Target, a glutaredoxin family protein from Bacillaceae: MNKKKLVMYSKDQCHLCKKAKEAVQPLLEEFDLIFEEIDIYQDDELIERYSLMIPVVEYEGEMLLYGQVTKDSLRKRLLKQMPID

Starting nanobody: QVQLQESGGGLVQAGGSLRLSCAASGRIDDRFSVGWYRQAPGKERELVATIFDDGDTDYADSVRGRFTIARDNAKNTVYLQMNSLNPEDTAVYYCNAIKFWPRRPGLKPYWGQGTQVTVSS

Backbone model:
């Protein structure tokens, strides 16, 4: 079974990004997710797209939140992406 | 293509209030999130308030309880009500709009040109 992926776009020396990483950690186990952090300064397109929005959190290519990321807000947005029985 | 224009800035004494407007030239609907950012001289631009596509709002700790973001879809405008202003709120305020459309890579946020807010003691 392939785990779904949570991607965070960030940079070094970013206090909101550090807080967002902390918010993500408990959700990885709860939702059985793989986490990938991407430094936007690796790619000029990423800089242009995200530099004023970071941290940006995506689930399977869909943006969930950006900027102010808390555990509760992120959890709410993740639940919206889940199938409904 | 959406173009954004901020207005409502100006000079205000500490303790006062201002309401900023972010008017869009194209339709912004409930698939857009809108954020207000500010940048004081010599500082990085910081996110102040966000209204997401589902209507949820969030605020920076420095403004929570004093600022309120609201969307008026009929007027195609997002407002930032700023109460209890202090000199630390002095900055250029920018709005942006982001369409939650993750299956089309390359989409970029739309930004306005900014409006100056100056809070005097």

The site combines a target strand (Glu62 to Tyr66) with neighbouring helices. The binder's CDR2 lies against the strand and pairs its aspartates with the target's Lys76, Arg77 and Lys80. CDR3 covers the target's Met53 and Met63, while framework residues meet the target's Leu52. Numbering is sequential along each chain, not an antibody scheme.

All structures and binding changes here come from a prediction model, with nothing measured in the lab. Each variant is compared with the best design so far, called the parent sequence.

## Variant 1: CDR2 and CDR3

Phe52→Tyr/Ile98→Leu/Phe100→Leu/Pro102→Arg is predicted to be neutral, so the parent sequence stays. Tyr52 adds a hydrogen bond to the backbone of the target's Tyr66 and packing against Arg77. However, Leu98 loses the target's Tyr66, Leu100 only grazes Met63 where phenylalanine also covered Leu64 and Arg77, and Arg102 hardly reaches Glu62. Gains and losses may cancel.

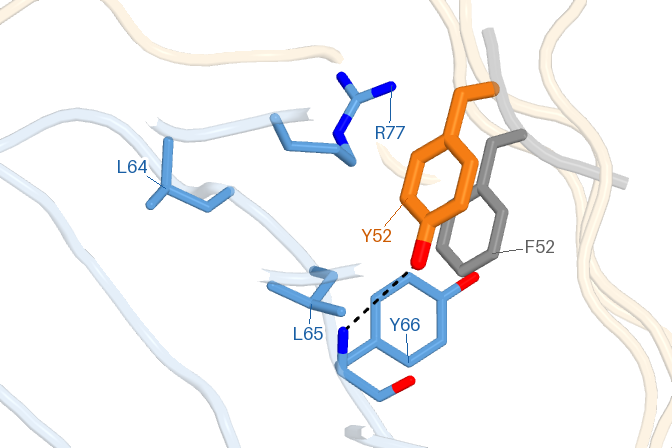
Phe52→Tyr beside the target's Leu64, Leu65, Tyr66 and Arg77, with the old side chain gray, the new one orange and target residues blue. These views use one predicted model apiece and draw its polar contacts as dashes; the description keeps to bonds found in a majority of the models.

## Variant 2: positions 56, 106 and 109

Asp56→Glu/Gly106→Leu/Pro109→Ala is inferior by the score and is dropped. In the parent sequence, Asp56 forms a salt bridge with the target's Lys76, and Pro109 rests on Met53. Glutamate keeps the charge with a longer reach, and alanine offers less surface, but the model cannot place this variant reliably, leaving the cause open.

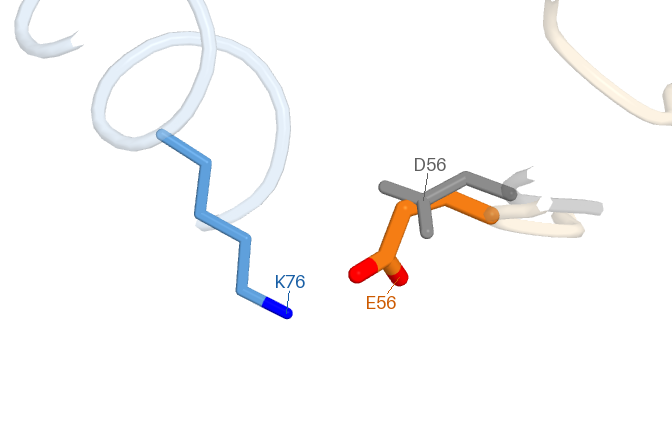
Asp56→Glu near the target's Lys76.

## Variant 3: positions 58, 100 and 108

Asp58→Tyr/Phe100→Ile/Lys108→Asp is predicted to bind more weakly and is not kept. No dependable pose emerges. Plausibly, aspartate repels the target's Glu48, previously Lys108's salt-bridge partner, and isoleucine cannot span Met63, Leu64 and Arg77 as the ring did. Tyr58 also adds bulk near the target's Gln68.

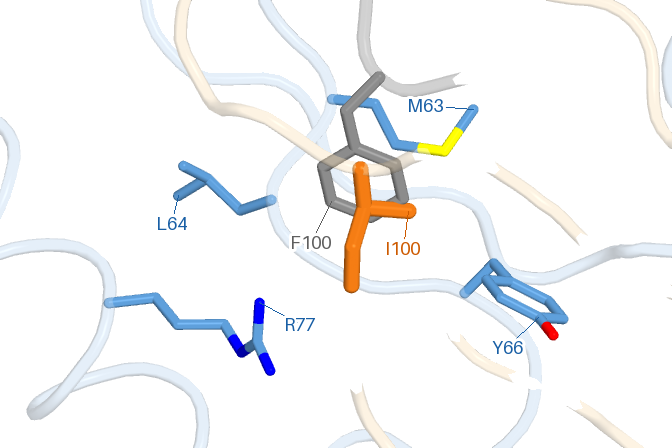
Phe100→Ile with the target's Met63, Leu64, Tyr66 and Arg77.

## Variant 4: three aromatics and a proline

Phe52→Tyr/Asp53→Tyr/Gly106→Trp/Leu107→Pro is superior by the score and becomes the parent sequence. The pose shifts. Where Gly106 only brushed the target's Arg49, Trp106 makes a backbone hydrogen bond to it and lays its ring against Tyr50, Glu58 and Met63. Pro107 remains peripheral.

Tyr52 adds packing on the target's Arg77. Tyr53 trades a salt bridge with that arginine for a hydrogen bond to Glu62, and the binder's Asp56 takes over the bridge. The surface newly covered by tryptophan is an attractive explanation, though the four mutations share the result.

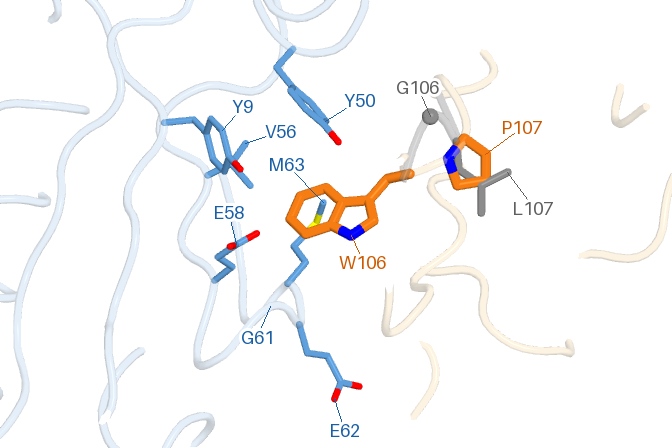
Gly106→Trp/Leu107→Pro among the target's Tyr9, Tyr50, Val56, Glu58, Gly61, Glu62 and Met63.

## Variant 5: the hydroxyl at 52

The reversion Tyr52→Phe is predicted to be deleterious, so tyrosine stays. Phenylalanine still lies against the target's Leu65 and Arg77 but loses Tyr66. Since only the hydroxyl differs, it probably helps seat the ring along the strand.

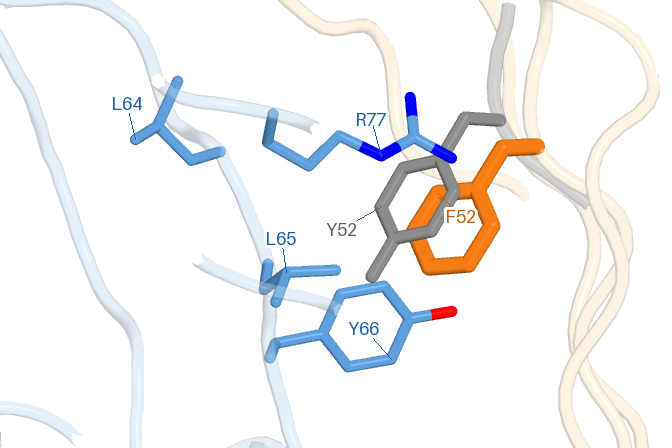
Tyr52→Phe next to the target's Leu64, Leu65, Tyr66 and Arg77.

## Variant 6: position 28 in CDR1

Ile28→Val is predicted to bind more tightly and is carried forward. Neither side chain makes steady contact with the target, so any effect is presumably indirect. Elsewhere, Tyr52 gains a hydrogen bond to the backbone of the target's Tyr66 and Phe100 packs against that residue, while Tyr53 loses its bond to Glu62.

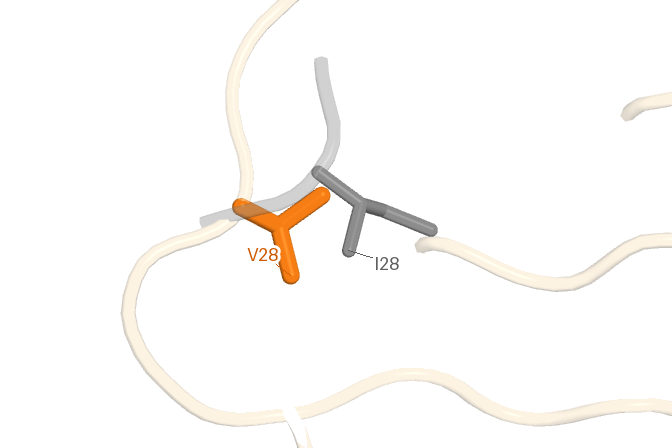
Ile28→Val, with no target residue close enough to draw.

## Variant 7: three CDR3 positions

Ile98→Leu/Pro105→Arg/Lys108→Glu is far inferior by the score and is discarded. Leu98 keeps isoleucine's partners, and Arg105 finds none. Glu108 gives up lysine's packing and salt bridge with the target's Glu48, probably because like charges repel. The binder's Tyr52 also loses hold of the target's Tyr66, suggesting that the disturbance spreads beyond CDR3.

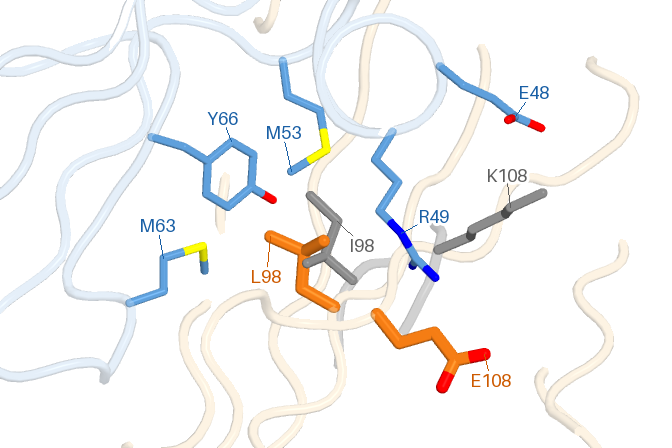
Ile98→Leu/Lys108→Glu with the target's Glu48, Arg49, Met53, Met63 and Tyr66.

## Variant 8: three tyrosines and an arginine

Tyr52→Asn/Tyr53→Arg/Tyr59→Asn/Arg103→Thr is predicted to bind much more weakly, and the parent sequence stands. The variant has no trustworthy pose. Of the replaced residues, only Tyr52 was firmly engaged, against the target's Leu65, Tyr66 and Arg77, making loss of its ring the leading suspect. Arg53 also brings positive charge near the target's Arg77.

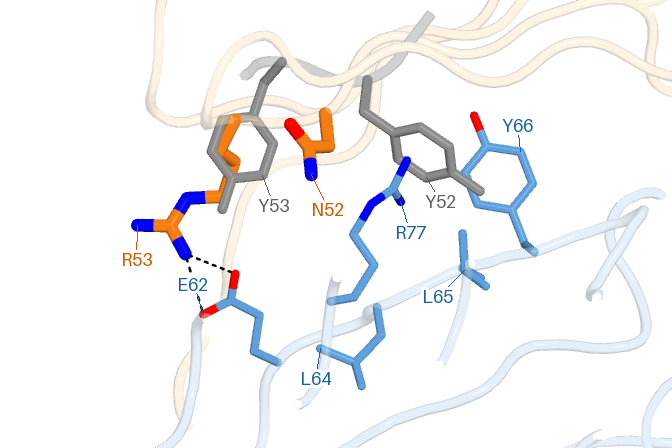
Tyr52→Asn/Tyr53→Arg near the target's Glu62, Leu64, Leu65, Tyr66 and Arg77.

## Variant 9: positions 59, 101, 104 and 108

Tyr59→Ser/Trp101→Phe/Arg104→Phe/Lys108→Asn is predicted to be deleterious and is left behind. Positions 59 and 101 had only glancing contacts. Arg104, however, hydrogen-bonded to the target's Tyr9 and paired with Glu58, while Lys108 paired with Glu48. Their uncharged replacements keep none of this, which may account for the decline.

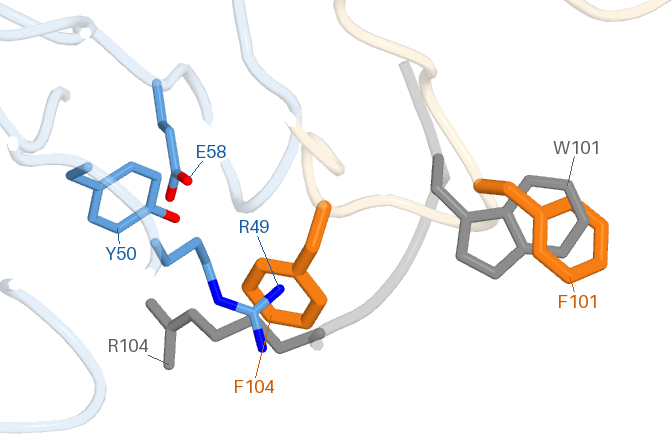
Arg104→Phe/Trp101→Phe with the target's Arg49, Tyr50 and Glu58, the old binder laid onto the new pose.

## Variant 10: positions 52, 53 and 100

Tyr52→Asp/Tyr53→Phe/Phe100→Leu comes out far inferior by the score and is rejected. With no reliable pose, only the old contacts offer clues. Tyr52 and Phe100 both lay against the target's largely hydrophobic Met63 to Tyr66 stretch. Removing both rings probably leaves it poorly covered, even if aspartate could attract the target's Arg77.

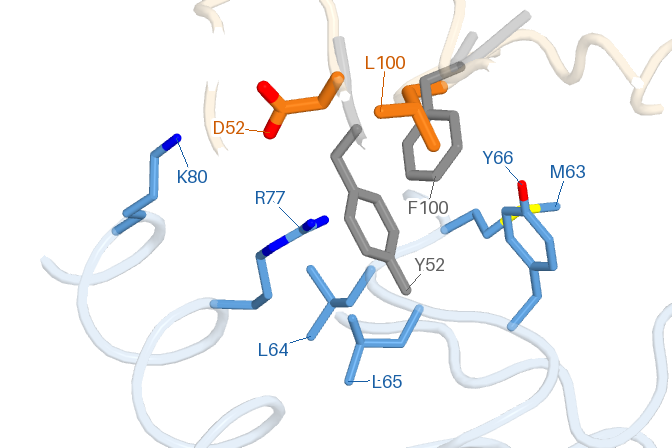
Tyr52→Asp/Phe100→Leu with the target's Met63, Leu64, Leu65, Tyr66, Arg77 and Lys80.

## Variant 11: positions 52, 58 and 109

Much weaker binding is predicted for Tyr52→His/Asp58→Glu/Pro109→Lys, which is not retained. The model settles on no clear pose. Histidine is shorter than tyrosine and may not reach the backbone of the target's Tyr66, while lysine puts a charge where proline met the nonpolar Met53. Asp58 had little contact to lose.

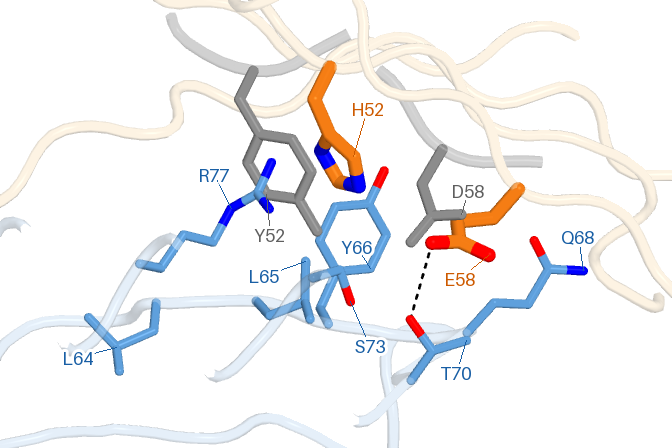
Tyr52→His/Asp58→Glu with the target's Leu64, Leu65, Tyr66, Gln68, Thr70, Ser73 and Arg77.

## Variant 12: the proline at 105

Pro105→Gly is inferior by the score, so proline remains. It only skims the target's Arg49, yet without it Arg104 loses its hydrogen bond to the target's Tyr9, and Tyr52 loses its contacts with Tyr66. Proline restricts the backbone while glycine frees it, so this position probably helps shape CDR3.

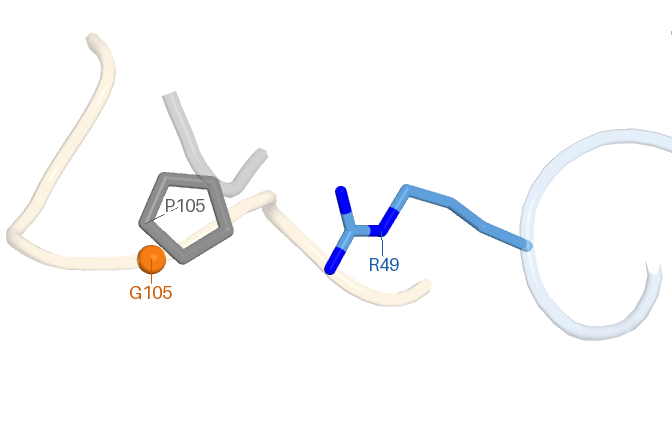
Pro105→Gly near the target's Arg49.

## Variant 13: CDR1 and CDR2

Val34→Met/Thr57→Ile/Asp58→Ser is predicted to be beneficial and becomes the parent sequence. Direct contacts explain little: Met34 and Ile57 have no steady target partner, and Ser58, like aspartate, only brushes Gln68. A subtle repositioning may be involved, as the binder's Asp61 gains a hydrogen bond to the target's Gln68 and Asp54 packs against Lys80.

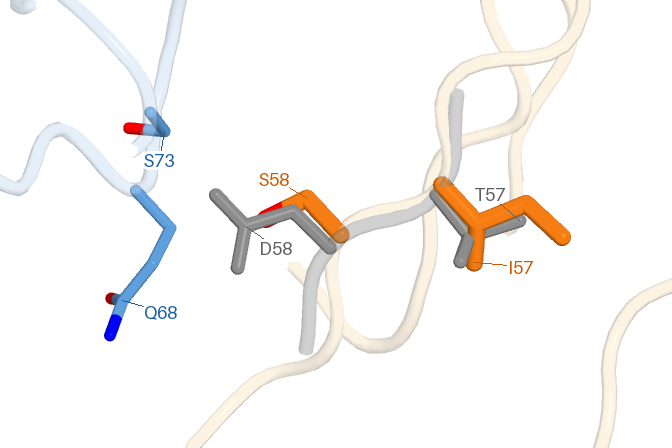
Asp58→Ser/Thr57→Ile with the target's Gln68 and Ser73.

## Variant 14: position 98

Ile98→Tyr is predicted to bind far more weakly, and isoleucine stays. Tyrosine meets the same target residues, Met53, Met63 and Tyr66. Although the binder's Asn96 gains a hydrogen bond to Tyr66, Thr50 loses its packing there, and Asp56 loses its salt bridge to the target's Lys80. In these surroundings, the larger ring may push its neighbours out of position.

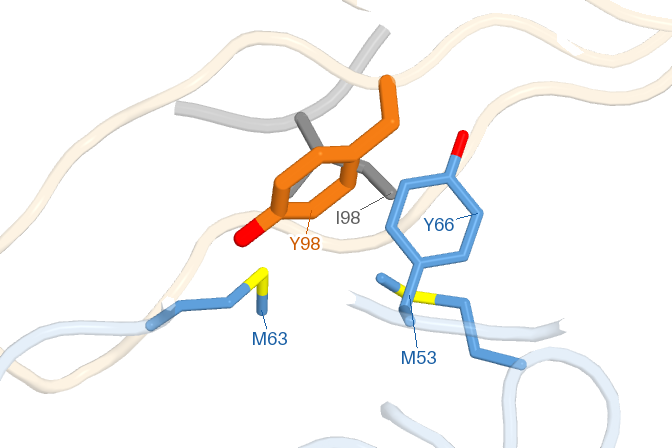
Ile98→Tyr against the target's Met53, Met63 and Tyr66.

## Variant 15: positions 31, 98 and 109

Arg31→Leu/Ile98→Tyr/Pro109→Ser is far superior by the score, and all three mutations are carried forward. Leu31 gives up a salt bridge with the target's Glu62, and Ser109 releases Met53. Tyr98 now lies on the target's Met53 and Tyr66, leaving Met63, while the binder's Phe32 gains packing on Met63 and Tyr66, and Ser33 on Tyr66.

Tyr98 alone was strongly deleterious in the prediction, so its companions change the outcome. Perhaps removing proline makes room by the target's Met53, or removing arginine lets CDR1 settle onto the strand. These variants cannot separate the two possibilities.

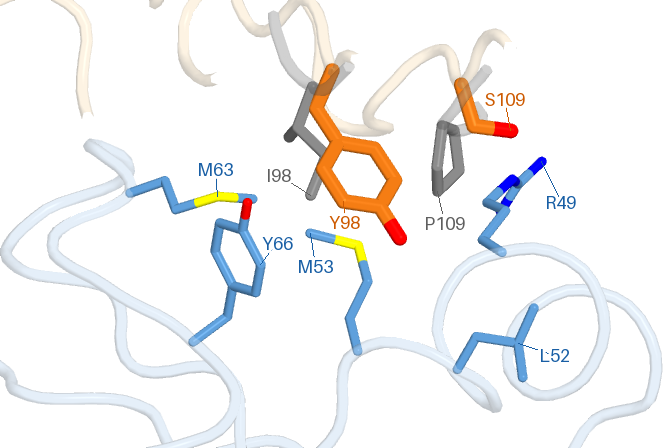
Ile98→Tyr/Pro109→Ser with the target's Arg49, Leu52, Met53, Met63 and Tyr66.

## Variant 16: positions 32, 52 and 54

Phe32→Leu/Tyr52→Asp/Asp54→Ala is predicted to be strongly deleterious and is dropped. No convincing pose results. The mutations remove two rings from around the target's Tyr66, along with the carboxylate that bridged Arg77 and Lys80, so both packing and charge pairing probably suffer.

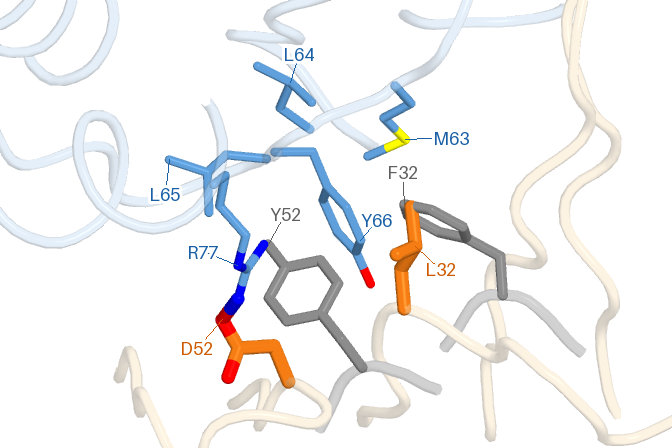
Tyr52→Asp/Phe32→Leu with the target's Met63, Leu64, Leu65, Tyr66 and Arg77.

## Variant 17: four larger side chains

By the score, Thr50→Tyr/Ser58→Val/Phe100→Trp/Pro105→Arg is far inferior, leaving the parent sequence in place. Its pose is uncertain. Thr50 already touched the target's Tyr66, and Phe100 its Glu62 and Met63, so bigger residues may crowd both spots. Arg105 also replaces a rigid proline whose backbone hydrogen-bonded to the target's Tyr50.

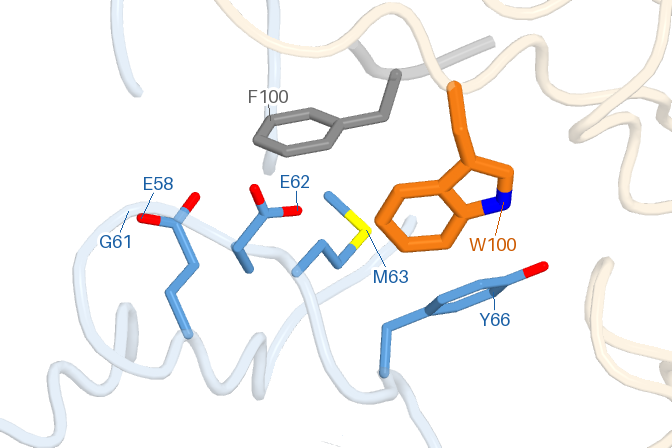
Phe100→Trp with the target's Glu58, Gly61, Glu62, Met63 and Tyr66, the variant laid onto the earlier design's pose.

## Variant 18: one change in each CDR

Ser33→Gln/Tyr53→Asp/Trp106→Asn is predicted to bind much more weakly and is discarded. The model cannot dock it with confidence. Asparagine is unlikely to replace tryptophan's broad contact with the target's Leu46, Arg49 and Tyr50, and glutamine may be too long for serine's hydrogen bond to Tyr66. Tyr53 was only marginally engaged.

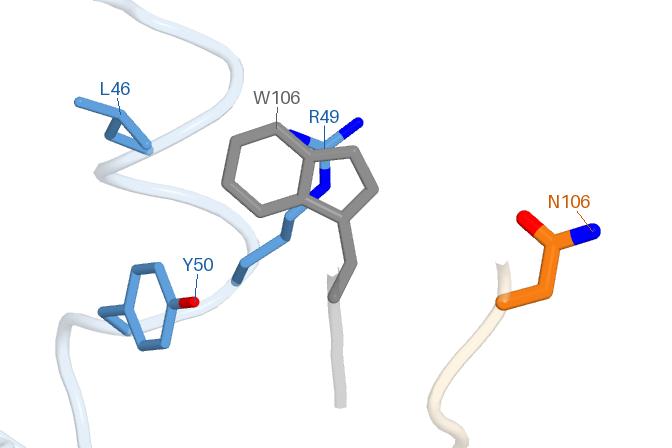
Trp106→Asn with the target's Leu46, Arg49 and Tyr50, the variant laid onto the earlier design's pose.

## Variant 19: four aromatic positions

Tyr52→His/Tyr98→Phe/Phe100→Trp/Trp106→Leu is predicted to be strongly deleterious and is not kept. Again the pose is unresolved. All four original rings packed against the target, and although the replacements are aromatic or hydrophobic, each changes the shape. Specific fit probably matters, but no single mutation can be blamed.

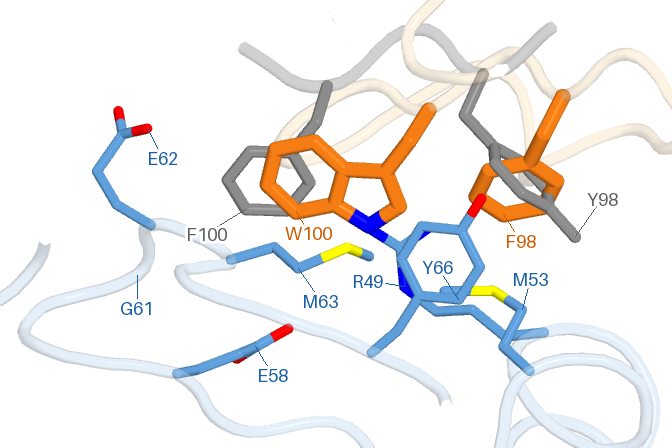
Phe100→Trp/Tyr98→Phe with the target's Arg49, Met53, Glu58, Gly61, Glu62, Met63 and Tyr66.

## What the predictions favor

The best design is variant 15, which also inherits the mutations of variants 4, 6 and 13. It has a confidently modelled interface and is predicted to bind far more tightly than the starting nanobody.

Final sequence: QVQLQESGGGLVQAGGSLRLSCAASGRVDDLFSMGWYRQAPGKERELVATIYYDGDISYADSVRGRFTIARDNAKNTVYLQMNSLNPEDTAVYYCNAYKFWPRRPWPKSYWGQGTQVTVSS

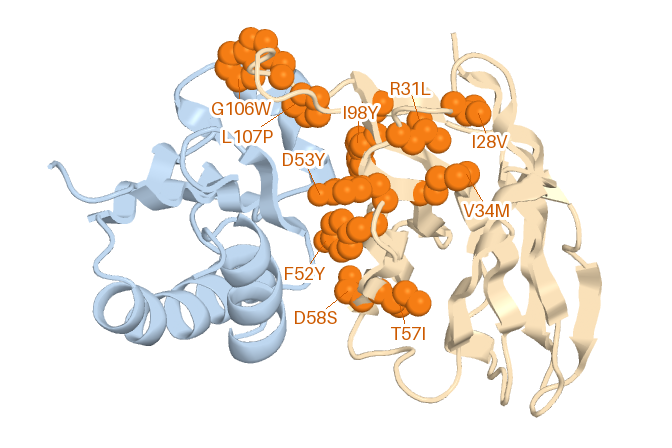
The whole final complex, with the target pale blue, the binder pale orange and side chains that differ from the start as orange spheres.

The predictions favor aromatic cover around the target's Met53, Met63 and Tyr66, supplied by the binder's Phe32, Tyr52, Tyr98 and Phe100, with small Ser33 and Thr50 alongside. Tyr52 has the most direct support: its ring packs on the strand, its hydroxyl can reach the backbone, and even phenylalanine is inferior by the score. Tyr98 is favored only in the company of Leu31 and Ser109.

Around that centre, the model favors a large ring at binder position 106 against the target's Leu46, Arg49 and Tyr50, flanked by Pro105 and Pro107. Acidic Asp54 and Asp56 complement the target's Lys76, Arg77 and Lys80, and Asp61 pairs with Lys19. Framework residues Tyr37, Arg45 and Trp111 enclose the target's Leu52.

The predictions argue against replacing the binder's Tyr52, loosening CDR3 at Pro105, or enlarging position 98 on its own. Less certainly, because the mutations come in groups, they also disfavor acid at 108 near the target's Glu48, shrinking Trp106, and changing the size of Phe100.